Designing a minibinder against a 2Fe-2S ferredoxin-type protein

A tyrosine, offering both an aromatic face and a hydrogen-bonding hydroxyl, is the most distinctive residue of this site on a 2Fe-2S ferredoxin-type domain-containing protein from an unclassified Hyphomicrobium. Every structure and binding effect described here is predicted by computation, and none is measured.

Target sequence: MKIHIYLADGSHFQREAIAGLRLLDLLRMYGFPVKAECGGACVCGTCHIRIPERWQHVLPPPTDEELAKLDDIPTADEASRLACQIETTNEMDGLEFEIQPDSLVQTYWVAG

Starting binder, 65 residues: SSEELMEKVENAFIDTFRKMAKAKGISDKQIEKYVKVIRDIFEVNRDNPAEAIAGLFFMVILVLQ

In silico complex, binder last:
Amino acid sequence: MKIHIYLADGSHFQREAIAGLRLLDLLRMYGFPVKAECGGACVCGTCHIRIPERWQHVLPPPTDEELAKLDDIPTADEASRLACQIETTNEMDGLEFEIQPDSLVQTYWVAG
Amino acid sequence: SSEELMEKVENAFIDTFRKMAKAKGISDKQIEKYVKVIRDIFEVNRDNPAEAIAGLFFMVILVLQ
């Protein structure tokens, strides 16, 4: 299955994905320099992504813990999720999401 | 050529991954799904082998641990 990763500058990356992995783990496999300060533990709040409304129906509902962490993120809105909290499923084939700038280290390199 | 060398490295890595994953009890169907991800890591990093190795190492730890 394929996922579509967007950066805030409009860059777009298409990557092969598999069901049963967290979005955070897929991002790290492909070298996206996301801040995962808790080593991918459940709710560190440093893996902020935004998911378009049309994809919201395939996502698991956020736990109260995820919502509390999102509330601590000033740029978070109703489209915001934590990448460590979303495990991929086959219904997510073609999923689109944007890595938020506050989730990236200051300088990064992503292979095309 | 460096492209031929990278194809040989990719195929050798995948062959080893299949053996290790099968030994861990991962189904052949699921193994081939992981292989698609491995091939994409090699493809998107064809001009940067160090980045390919880093992503593959992380995947191996995650999947085969």
């Amino acid at each position: 299955m394929k996922i579509h990763i967007y950066l805030a500058d409009g860059s777009h990356f298409q990557r092969e994905a598999i069901a049963g992995l967290r979005l955070l783990d897929l991002l790290r496999m492909y070298g996206f320099p996301v801040k995962a300060e808790c080593g991918g533990a459940c709710v560190c709040g440093t893996c902020h992504i935004r998911i378009p409304e049309r994809w919201q129906h395939v996502l698991p509902p956020p736990t109260d813990e995820e919502l509390a962490k999102l509330d601590d993120i000033p740029t978070a809105d109703e489209a915001s999720r934590l990448a460590c909290q979303i495990e991929t499923t086959n219904e997510m084939d073609g999923l689109e999401f944007e890595i938020q700038p506050d989730s990236l280290v200051q300088t990064y390199w992503v292979a095309g | 050529s460096s492209e031929e060398l990278m194809e040989k490295v990719e195929n050798a890595f995948i062959d080893t991954f299949r053996k290790m994953a099968k030994a861990k009890g991962i189904s052949d169907k699921q193994i081939e799904k992981y292989v698609k991800v491995i091939r994409d890591i090699f493809e998107v990093n064809r001009d940067n082998p160090a980045e390919a190795i880093a992503g593959l190492f992380f995947m191996v730890i995650l999947v085969l641990q």

That tyrosine, Y30, shares a target helix with D25, R28 and M29. Nearby, the target presents R15, E16 and A17 on a strand and I18 and L21 in a loop. The binder's second helix lies against the strand, I18 and Y30, while its third meets the target helix. All mutations are in the binder, and each trial is compared with the current lead, initially the starting design.

Trial 1 makes V37Y and F58H, and the modelled interaction gets much weaker. In the lead, V37 rests on target E16, A17 and I18, and F58 covers target D25, R28 and M29. The variant has no reliable placement, so crowding at 37 and lost nonpolar surface at 58 are only possible explanations.

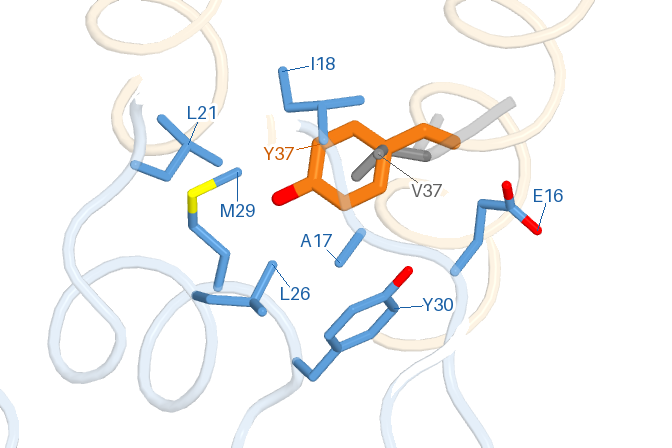
V37Y near target E16, A17 and I18, with the old side chain gray, the new one orange and target residues blue, as in all close-ups. Here and below, any dashes link polar atoms that lie close in one sampled model; the text goes by what most predictions agree on, which may be fewer bonds.

Trial 2 pairs Q30M with M59F and is predicted to be advantageous, becoming the current lead. On the third helix, M59 reaches only target M29, whereas F59 also meets I18 and L21. The ring plausibly suits this nonpolar cluster, though both mutations share the result. Binder M30 makes no lasting contact, binder L62 gains target L21, and binder K33 and V37 stop packing against target I18.

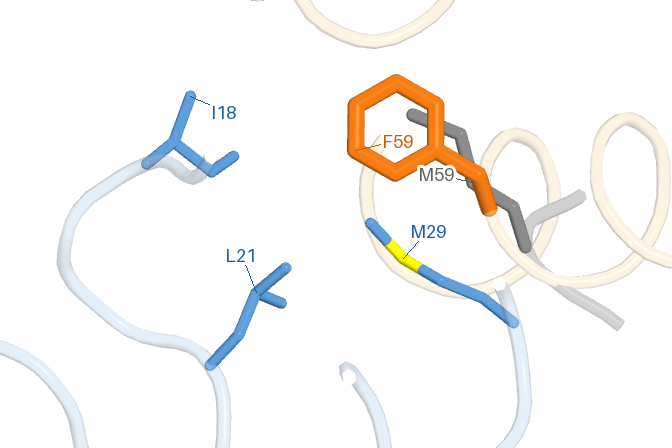
M59F beside target I18, L21 and M29.

Trial 3 combines K36Q, V37A, I41P and E51D, which are predicted to be severely damaging. No dependable complex emerges. In the lead, K36 and V37 lie on the target strand, I41 meets target Y30, and E51 only grazes target G31. Proline probably disrupts the second helix, and alanine offers less surface for packing.

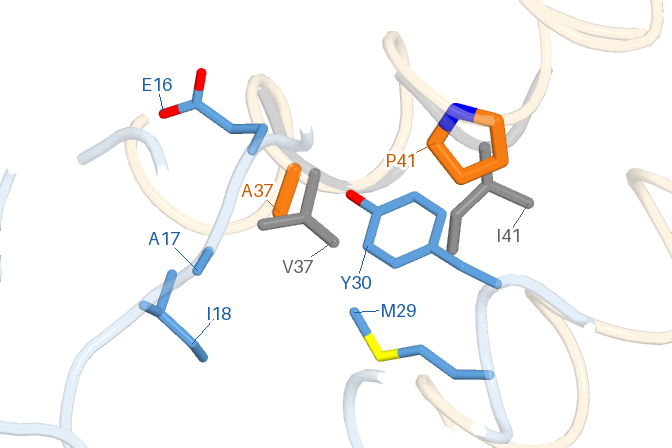
V37A and I41P, overlaid on the earlier design's pose, near target E16, A17 and Y30.

With I41F, V44Y, F58Y and F59Y in trial 4, the modelled interaction becomes far weaker, and the binder's position is uncertain. Rings replace the compact I41 and V44 beside target Y30, and hydroxyls enter the positions flanking target M29. Excess bulk or poorly accommodated polar groups could be responsible.

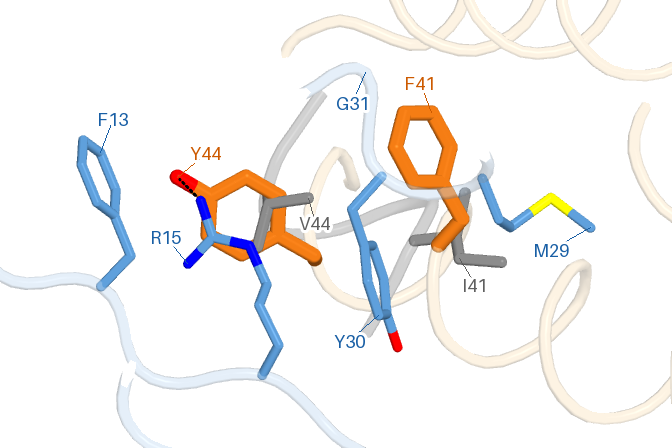
V44Y and I41F near target R15, M29 and Y30.

Trial 5 introduces D40Y, I41W, D47S and L62D, a set predicted to be very damaging. The lead's D40 hydrogen-bonds to target Y30 and the backbone of target E16, an arrangement tyrosine is unlikely to reproduce. L62D puts a negative charge where leucine lies against target L21 and the acidic D25. Without a credible pose, these remain inferences.

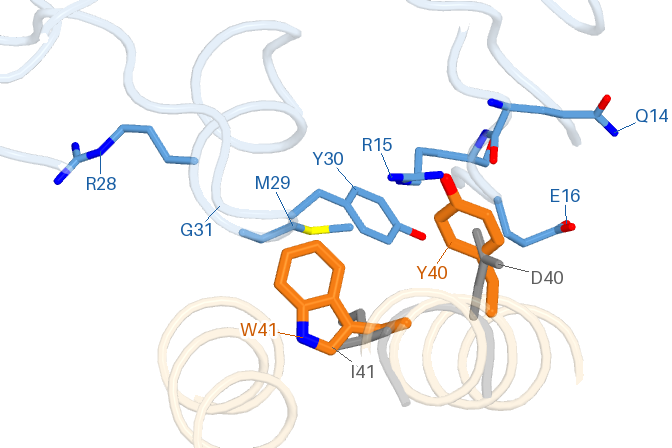
D40Y and I41W, overlaid on the earlier design's pose, near target R15, E16 and Y30.

Trial 6 tries Y34F and V63L, and the modelled interaction weakens sharply. Binder residue 34 still packs against target I18 without its hydroxyl, and residue 63 still just brushes it. The contacts do not explain the loss.

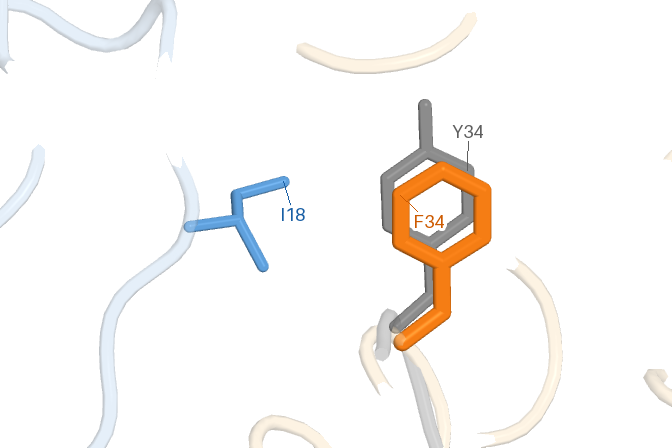
Y34F next to target I18.

Y34T, V37A, F59L and L62V, in trial 7, are predicted to be highly damaging. Each shrinks a side chain that touches the target's strand, its I18 and L21 loop, or its helix. No convincing pose remains, perhaps because too much packing surface disappears at once.

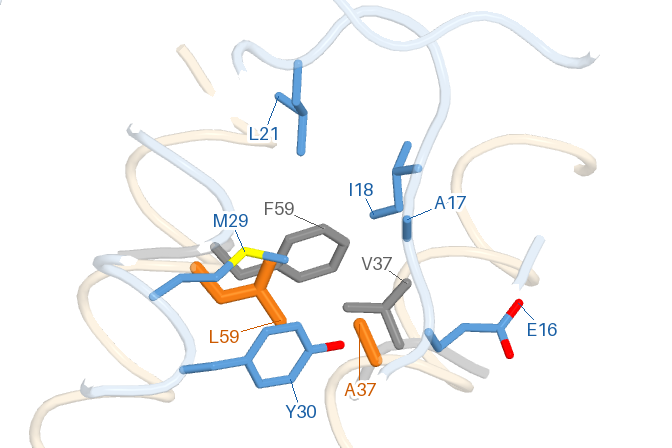
V37A and F59L near target A17, I18, L21 and M29.

Trial 8 brings V37L, D40N, I41A and F58A, and the modelled interaction is much weaker. L37 adds contacts with target I18 and M29, N40 preserves the aspartate's hydrogen bonds, and A41 still touches target Y30. However, A58 leaves the target helix, the binder shifts, and binder F59 and L62 lose target I18 and L21 respectively. Gains on the second helix apparently cannot offset losses on the third.

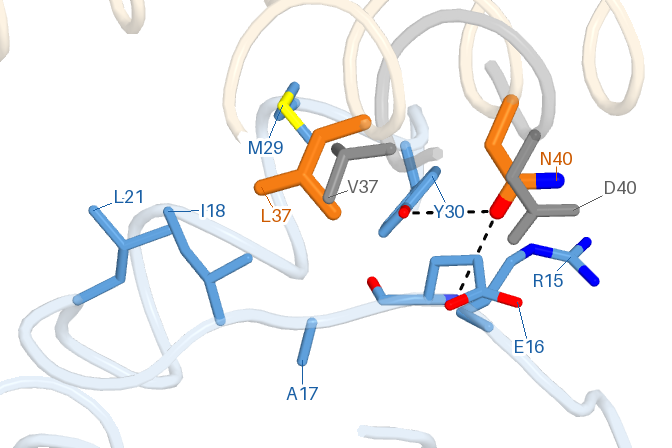
V37L and D40N near target E16, I18, M29 and Y30.

In trial 9, I41V with F58H is predicted to be damaging. V41 keeps target Y30 and adds M29. H58 hydrogen-bonds to target D25 but gives up the phenylalanine's packing on R28 and M29, and binder L62 loses target L21. A new hydrogen bond may be poor payment for that coverage.

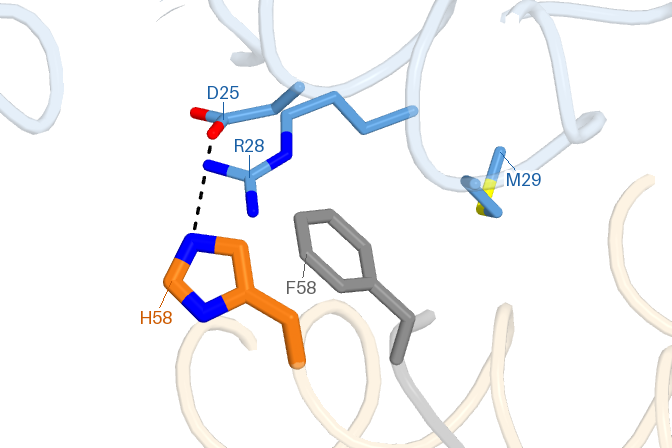
F58H beside target D25, R28 and M29.

Trial 10 makes K33F, G55K, F58K and L62F, and the modelled interaction falls off steeply, leaving no trustworthy pose. The lead's K33 and G55 only skim target I18 and M29 respectively. Lysine at 55 may lack room, while lysine at 58 would bring positive charge near target R28.

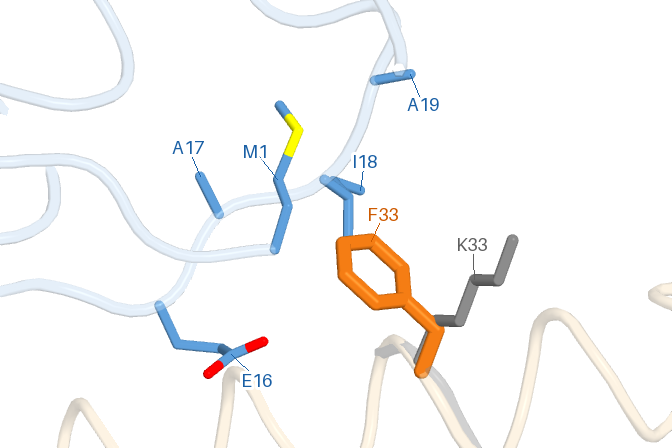
K33F, overlaid on the earlier design's pose, near target M1, E16 and I18.

Trial 11 combines S1P, E4A, M30Q and F58M. The modelled interaction gets stronger, and this becomes the current lead, with glutamine restored at binder position 30. Only residue 58 steadily touches the target: methionine keeps R28 and M29, though it misses D25 in this model. Its flexible, nonpolar chain may fit the helix surface well, but the other mutations could contribute through the binder's fold.

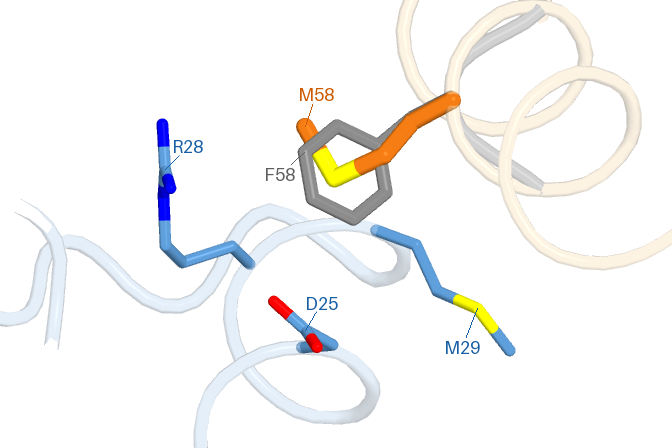
F58M against target D25, R28 and M29.

Trial 12, with V44A, G55K, L56G and V63I, is predicted to be strongly damaging. V44 lies against target R15, Y30 and G112, none of which alanine holds, and K55 only grazes target M29 and Y30. The binder moves, breaking the hydrogen bond from its D40 to target Y30 and the contact from its M58 to target R28. Glycine at 56 may also destabilize the third helix.

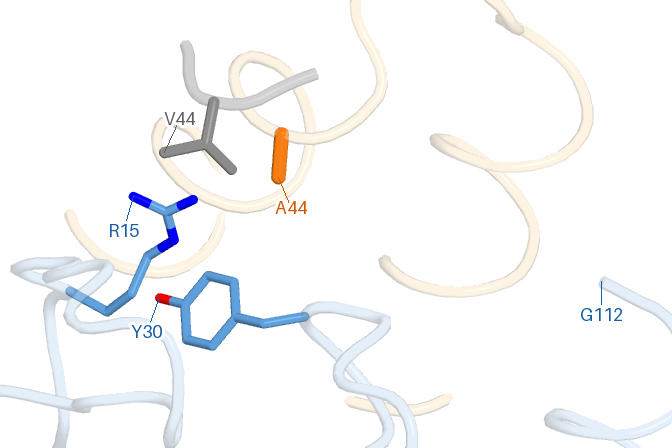
V44A near target R15, Y30 and G112.

Trial 13 applies L5E, K33E, I41L and F57T, which are predicted to be advantageous and carry forward as the current lead. L41 packs on target Y30 as isoleucine does, E33 lightly touches target M1 and I18, and binder positions 5 and 57 have no stable target contact. Leucine's shape or helix preference might help, but the contacts leave the gain unexplained.

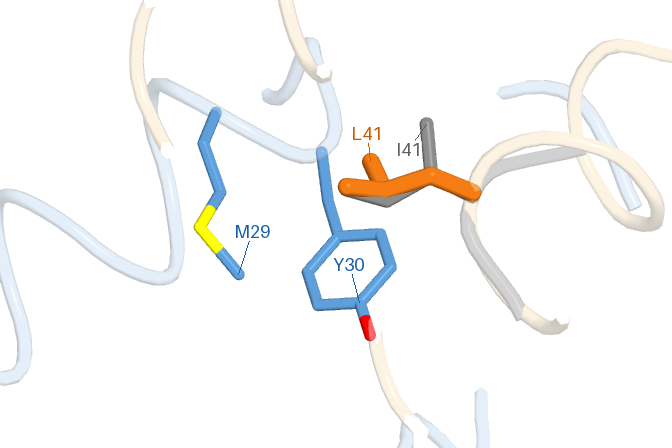
I41L beside target M29 and Y30.

After L41I, V44I, G55S and M58H in trial 14, the modelled interaction is far weaker. I41 adds target M29, I44 keeps R15 and Y30, S55 hydrogen-bonds to the M29 backbone, and H58 retains R28 and M29 but not D25. Meanwhile, binder D40 loses its hydrogen bond to target Y30, binder F59 loses target L21, and binder E33 approaches the like-charged target E16. These disturbances seem to outweigh the additions.

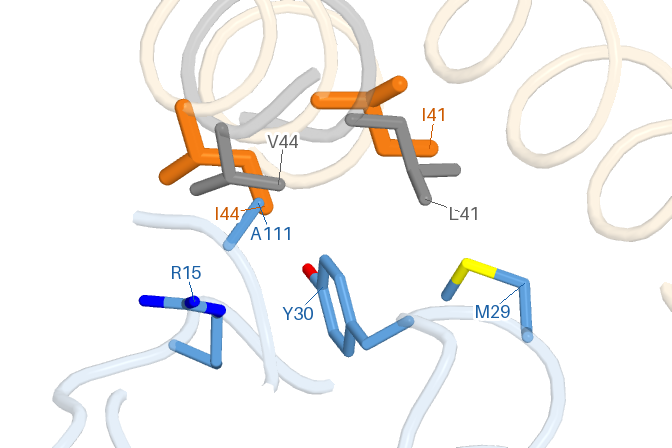
V44I and L41I near target R15, M29 and Y30.

Trial 15 pairs E33W with V44K and is predicted to be very damaging, with no reliable placement of the binder. Tryptophan adds bulk at the interface edge near target I18. Lysine replaces a valine nestled against target R15 and Y30, where repulsion from the arginine is a plausible cost.

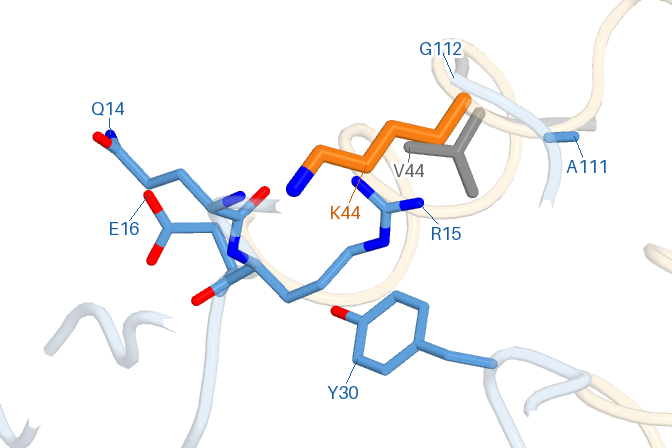
V44K, overlaid on the earlier design's pose, near target R15 and Y30.

Trial 16 makes K36R and L62Y, and the modelled interaction gets weaker. R36 meets target E16 just as lysine does. Y62 keeps target L21 and hydrogen-bonds to the backbone of target G20, but leaves D25. Binder M58 also loses target D25 and binder F59 loses target L21, suggesting that the larger ring unsettles its neighbors.

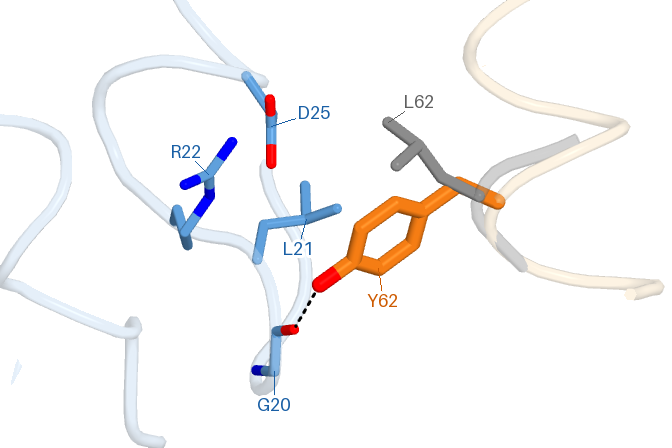
L62Y near target G20, L21 and D25.

The best design is the one from trial 13, carrying S1P, E4A, L5E, K33E, I41L, F57T, F58M and M59F. Its predicted interaction is much stronger than the starting design's, and its interface is modelled with confidence.

Final sequence: PSEAEMEKVENAFIDTFRKMAKAKGISDKQIEEYVKVIRDLFEVNRDNPAEAIAGLTMFVILVLQ

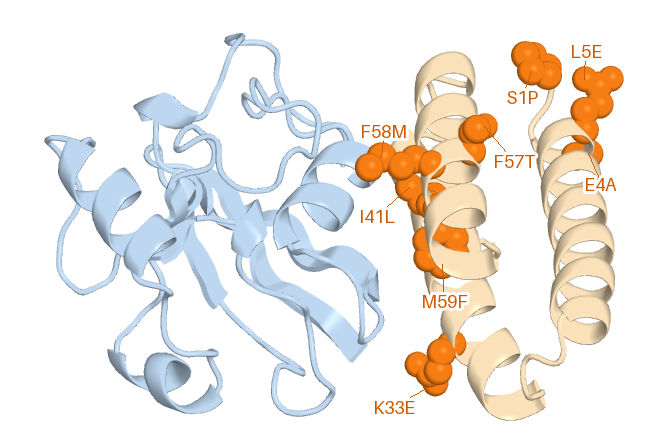
The final complex, with the target pale blue, the binder pale orange and side chains that differ from the start as orange spheres.

Because every trial changes several residues, the preferences at individual positions are inferences. On the binder's second helix, the predictions favor D40, hydrogen-bonded to target Y30 and the E16 backbone, with the aliphatic L41 and V44 packed around Y30. They retain binder Y34 on target I18, and binder K36 and the compact V37 along the target strand. On the third helix, they favor nonpolar side chains: methionine at 58 across target D25, R28 and M29, phenylalanine at 59 among target I18, L21 and M29, and leucine at 62 against target L21 and D25.

The predictions disfavor designs with rings at binder positions 37, 40, 41, 44 or 62, lysine at 44 or 55, polar groups at 58, helix-breaking substitutions, or several contact residues trimmed together. They favor keeping both helices closely packed on the target over adding a hydrogen bond at the expense of that packing.